The target is an ANTAR domain-containing protein from an unclassified Mesorhizobium, possibly just one domain of it. The site spans a helix and the largely nonpolar loop that follows, and the binder is a 94-residue minibinder. All structures and outcomes here are computed predictions, with no experimental check.

Target: MHHPHVESPDIAKNVDKLLAEHCTGLLSMKDAIAILRERTGTDRSDADLAGLITKKAAHLGIAIVSDMH

Starting binder: SPEEEAQIRLFWIKVTAFALATEASEGFSPEEKRELIFIGMRNFYKRVRKPIRRNRKLARRLMKEIFKKLGLPKDLQDLVIELYKEVVKEEESQ

Predicted starting complex, target first:
């Protein structure tokens, strides 16, 4: 399932919600992507989602942890 | 104080973790990664501005400790230190 050319406000809004839920601690990138997929059903790549999350986290002052290995 | 030490330690953990995560990210140029690390660090610094000012030697010691514990590569350490100096300079002018 995917939606070509859809830059959904739902994804961006859900990233904001997710980051707000973890604003006091450290947020695992792996967990953040998994939660975002569960909530939105997005088929965007991990790389695309990680980029969006990183960018928003920087502006919101939320620390992200790369827990890839 | 123990509370201020804990705040400063958390700051360096956040900065270091964020620098590692940003560096690992795809789809950003080196220049964009530098900017994101700067923006994030500036935001993290706001909560610890006063604790760091009161404890400058401790803050530098904690920086080195956290860089070592989290395995920040030397080139990224140099970048983080450069950006930190700019954040501190910016905030001192306010």

Each trial mutates the incumbent, the best design so far, and is compared with it.

## Trial 1: F18W/F28H

Binder Phe18, in helix 1, packs against target Thr54, Ala58 and Ile64, while loop residue Phe28 covers target Gly51. Predicted binding is sharply reduced, and the complex cannot be modelled reliably. Tryptophan may be too bulky, or histidine too polar, but the pair cannot be separated.

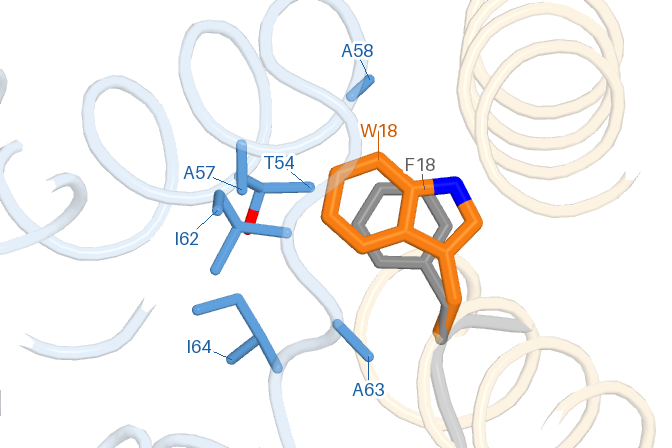
F18W laid onto the earlier pose near Thr54, Ala58 and Ile64, with the old side chain gray, the new one orange and target residues blue. Throughout, dashed lines are the polar contacts of just the one model drawn; the text follows the consensus of the predictions, so the two can differ.

## Trial 2: F44R

Phe44, in the binder's helix 2, lies on target Gly61, Ile62 and Ala63. With arginine, predicted binding is greatly reduced and the pose becomes uncertain. A charged group is probably poorly accommodated against this nonpolar stretch.

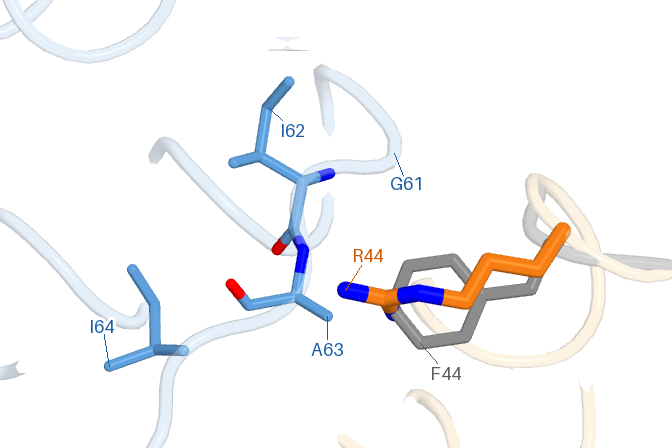
F44R laid onto the earlier pose beside target residues Gly61 to Ile64.

## Trial 3: F18A/I39S

Binder Phe18 and Ile39, from helices 1 and 2, both touch target Ala58, and Ile39 also meets His59. The pair leaves predicted binding much reduced, with no dependable pose. Both mutations shrink a hydrophobic side chain, which likely uncovers the end of the target helix.

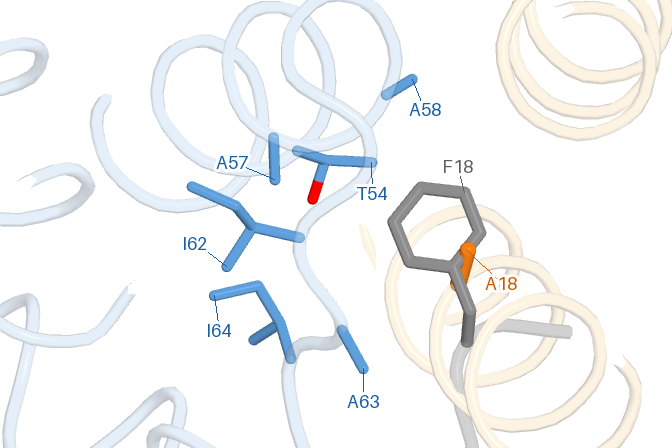
F18A with target Thr54, Ala58 and Ile64.

## Trial 4: E26S/F44M

Binder loop residue Glu26 rests on target Ala47, and Phe44 on Gly61 through Ala63. Predicted binding is improved, so this becomes the incumbent.

Ser26 only grazes Ala47, while Met44 keeps Gly61 and Ala63. Elsewhere, binder Arg47 gains hydrogen bonds to the backbone of target Leu60 and Gly61, and Phe28 reaches Thr54, though Phe18 leaves Ile64 and Asn43 stops packing on Gly61. Flexible methionine may let the interface settle differently, but neither mutation is tested alone.

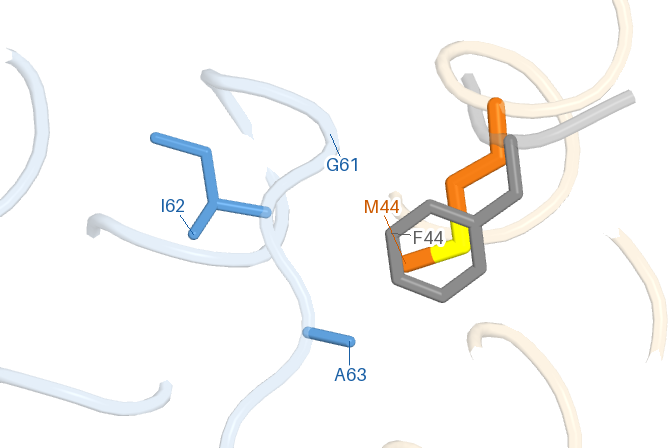
F44M against target Gly61, Ile62 and Ala63.

## Trial 5: S25L

Ser25, in the binder's loop, hydrogen-bonds to target Thr54. Leucine brings a large improvement in predicted binding and is carried forward.

Leu25 packs on target Ala50 and Thr54, while binder Thr22 and Phe28 lose touch with Thr54. Burying the methyl groups of alanine and threonine is probably worth more here than a hydrogen bond that water could equally supply.

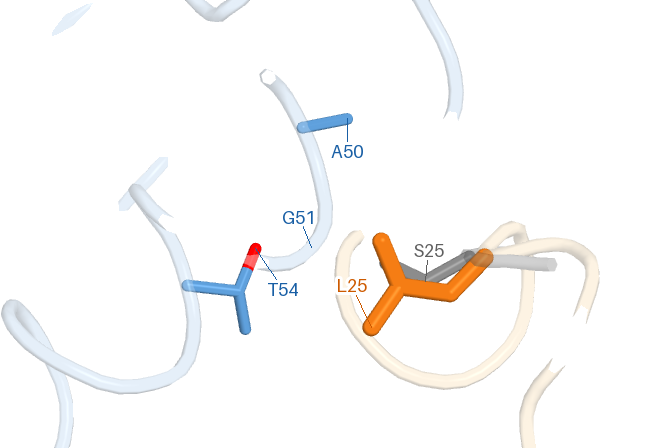
S25L beside target Ala50, Gly51 and Thr54.

## Trial 6: F18I/K89E

Binder Phe18 now sits on target Thr54, Ala57 and Ala58, whereas Lys89 in helix 4 has no lasting target contact. Predicted binding is heavily reduced, and no trustworthy pose emerges. Losing the broad ring is the likelier cause, although the charge reversal could affect the binder's fold.

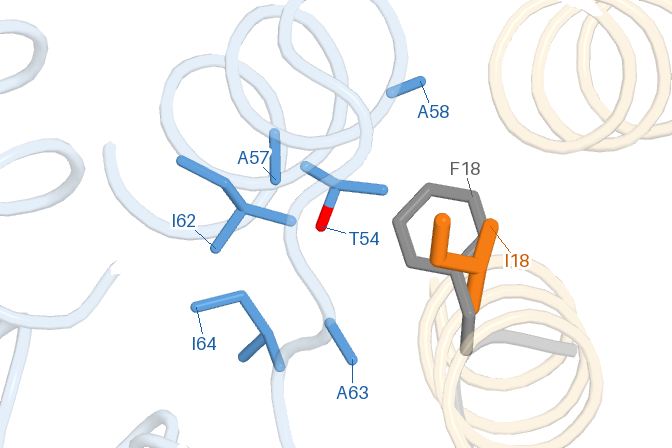
F18I near target Thr54, Ala57 and Ala58.

## Trial 7: K14E/I39K

Lys14, in binder helix 1, touches target Ala63, and Ile39 covers Ala58 and His59. Together these mutations reduce predicted binding substantially.

Glu14 still meets Ala63, but Lys39 loses His59 and hardly reaches Ala58. That suggests lost hydrophobic packing at position 39, without clearing the glutamate.

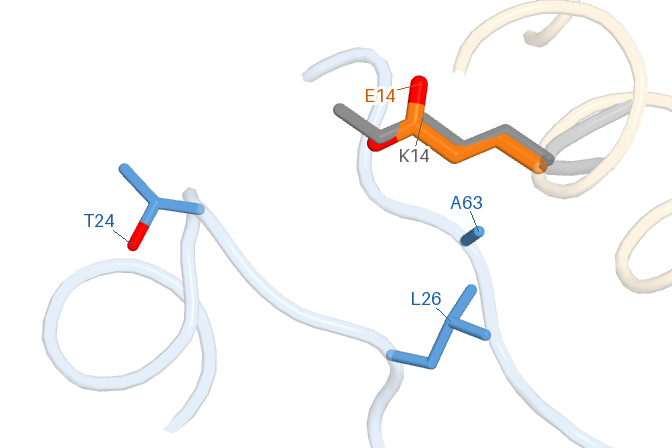
K14E with target Thr24, Leu26 and Ala63.

## Trial 8: A17Y/F18I

Binder Ala17, in helix 1, brushes target Ile64 and Val65, next to Phe18 on Thr54, Ala57 and Ala58. The result is a steep reduction in predicted binding.

Tyr17 packs on target Leu26 and Val65, and Ile18 moves to Ala63. Binder Ala21 loses Ile64, and Met44 loses Ala63. The new tyrosine contacts apparently cannot make up for disrupted packing across the center of the site.

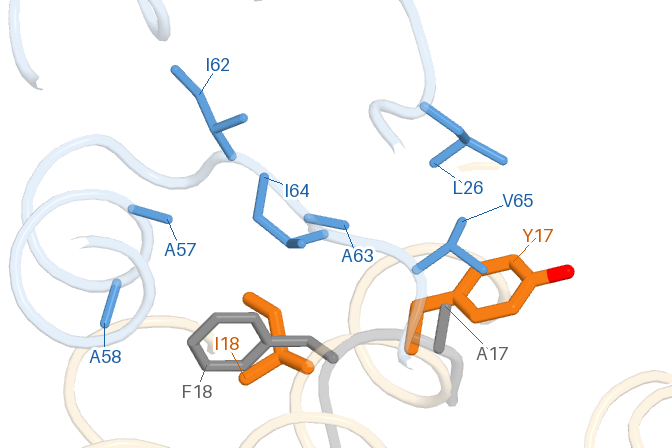
A17Y/F18I among target Leu26, Ala58, Ala63 and Val65.

## Trial 9: L36F

Leu36, in binder helix 2, leans on target Lys55. Predicted binding is markedly reduced by the swap.

Phe36 keeps that contact, but binder Phe28 loses its own packing on Lys55. The added ring may crowd its neighbor away from the lysine.

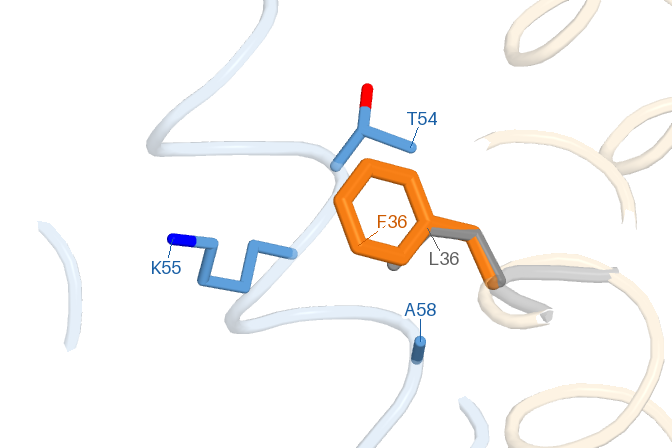
L36F beside target Thr54, Lys55 and Ala58.

## Trial 10: L25F/N43F

Binder Leu25 covers target Ala50 and Thr54, while Asn43 in helix 2 hydrogen-bonds to the backbone of Ala58 and His59. This combination greatly reduces predicted binding.

Phe25 keeps Ala50 but trades Thr54 for target Met29 and Met68, and Phe43 simply packs on His59. Binder Phe28 gains Thr54 and Leu36 gains Ala58. Backbone carbonyls at a helix end need hydrogen-bond donors, which phenylalanine's side chain lacks, so losing Asn43 plausibly contributes.

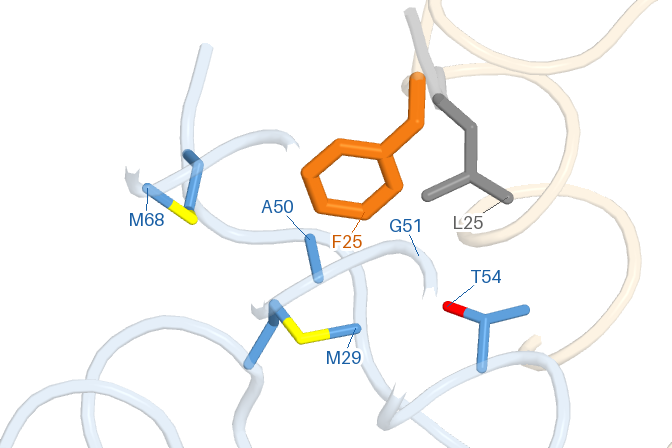
L25F with target Met29, Ala50, Thr54 and Met68.

## Trial 11: I13R

Ile13, in binder helix 1, only skims target Leu26. With arginine there, predicted binding is reduced. Arg13 skims Leu26 just as lightly, so the contacts do not explain the loss.

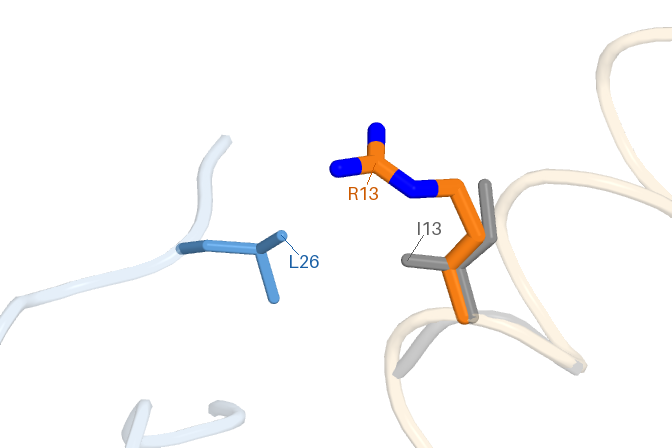
I13R near target Leu26.

## Trial 12: K14N/L70M

Binder Lys14 packs on target Ala63, and Leu70 in helix 3 makes no regular contact with the target. Predicted binding is improved, and both mutations join the incumbent.

Asn14 keeps Ala63, Met70 stays out of the interface, and binder Met44 gains target Ile62. A shorter, neutral residue at 14 may help the target loop seat itself, but an internal effect of Met70 is also possible.

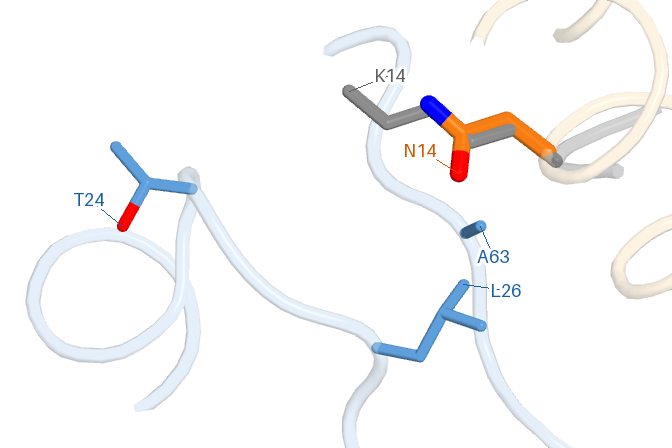
K14N with target Thr24, Leu26 and Ala63.

## Trial 13: A17K/F18Y

Binder Ala17 lightly touches target Leu26, Ala63 and Ile64, and Phe18 remains on Thr54, Ala57 and Ala58. Predicted binding is severely reduced, leaving no reliable pose. Both mutations bring polar groups to a mostly nonpolar surface, where either could be costly to bury.

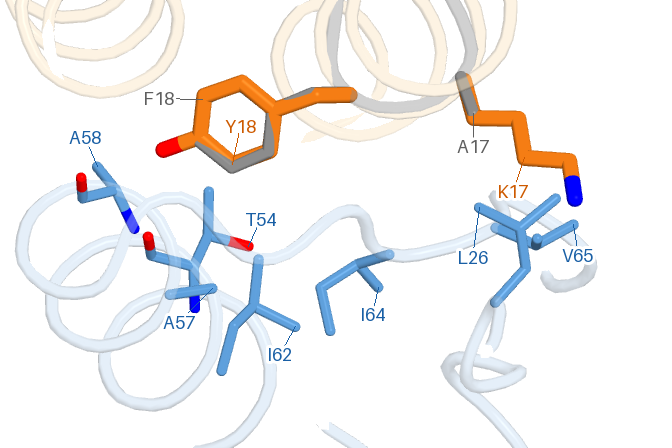
A17K/F18Y laid onto the earlier pose near target Leu26, Thr54, Ala58 and Ile64.

## Trial 14: A21I

Ala21, in binder helix 1, sits against target Ile64 and Ser66. Isoleucine reduces predicted binding.

Ile21 keeps Ser66 and reaches target Met29 but loses Ile64. The larger side chain probably hinders a close approach to the loop.

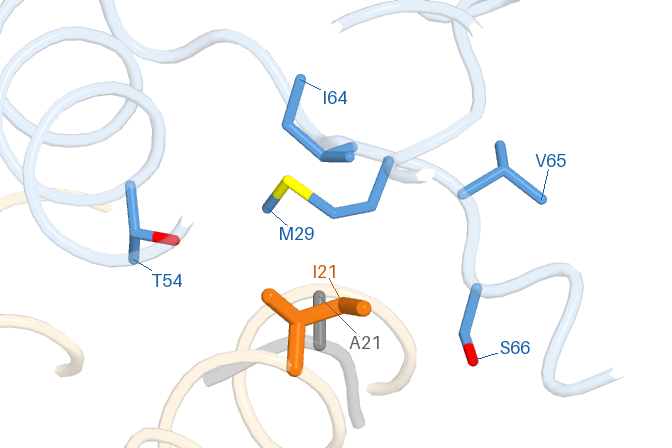
A21I among target Met29, Ile64 and Ser66.

## Trial 15: A21L

The same binder alanine, on target Ile64 and Ser66, now becomes leucine. Here the reduction in predicted binding is large.

Leu21 retains both contacts and adds Met29, yet binder Met44 loses target Ile62. As with isoleucine, extra bulk seems to disturb the fit along the loop.

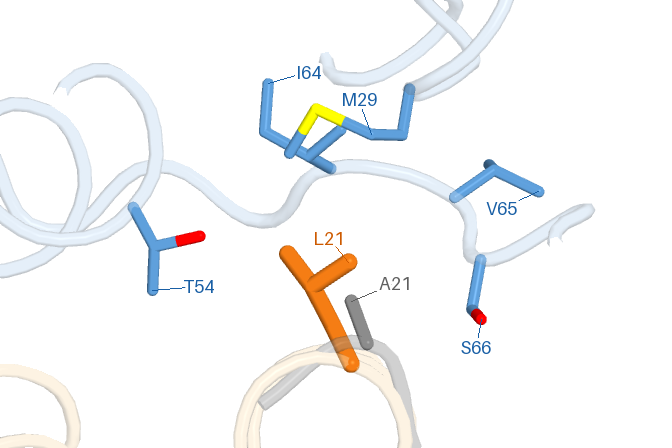
A21L among target Met29, Ile64 and Ser66.

## Trial 16: N14V

Binder Asn14 rests on target Ala63. Predicted binding is strongly reduced with valine, and the binder's placement becomes uncertain. Lysine, glutamate and asparagine all reach Ala63, so valine's branching near the backbone may suit this spot poorly.

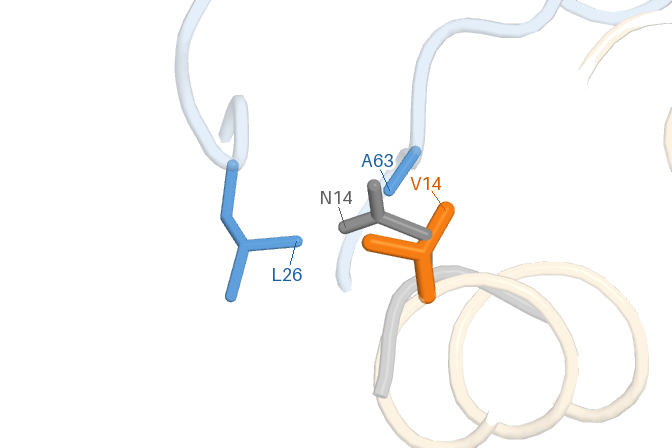
N14V near target Leu26 and Ala63.

## What the target wants

The best design comes from trial 12 and carries K14N/S25L/E26S/F44M/L70M. Its modelled interface is confident, and predicted binding is greatly improved over the start.

Final binder: SPEEEAQIRLFWINVTAFALATEALSGFSPEEKRELIFIGMRNMYKRVRKPIRRNRKLARRLMKEIFKKMGLPKDLQDLVIELYKEVVKEEESQ

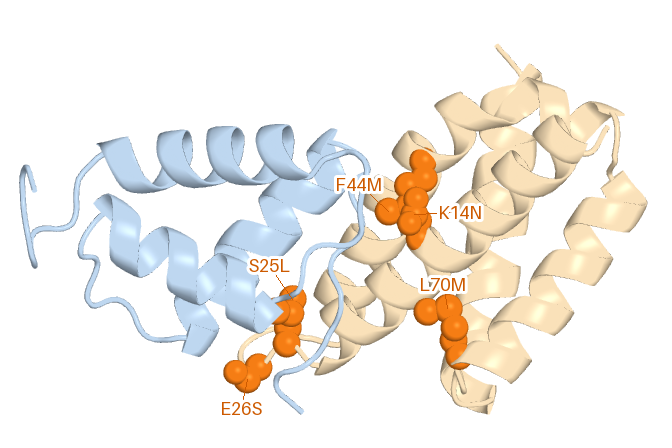
The final complex, with the target pale blue, the binder pale orange and side chains that differ from the start as orange spheres.

Along the target helix, the predictions favor closely fitted hydrophobic side chains: binder Leu25 on Ala50 and Thr54, Phe18 on Thr54, Ala57 and Ala58, Phe28 on Gly51 and Lys55, Leu36 on Lys55, and Ile39 on Ala58 and His59. Leu25 is the clearest single gain. Every replacement of Phe18, Phe28 or Ile39 fares badly, though always alongside another mutation.

Where the helix ends, they favor donors for the target backbone, with binder Asn43 bonding to Ala58 and His59, and Arg47 to Gly61. Along the target loop, they favor nonpolar Met44 over Gly61 to Ala63, small Ala21 against Ile64 and Ser66, and Asn14 beside Ala63.

The predictions argue against extra bulk at binder positions 21 and 36, arginine at 13 or 44, and valine at 14. Reaching more of the target is not enough when it disturbs the packing already there.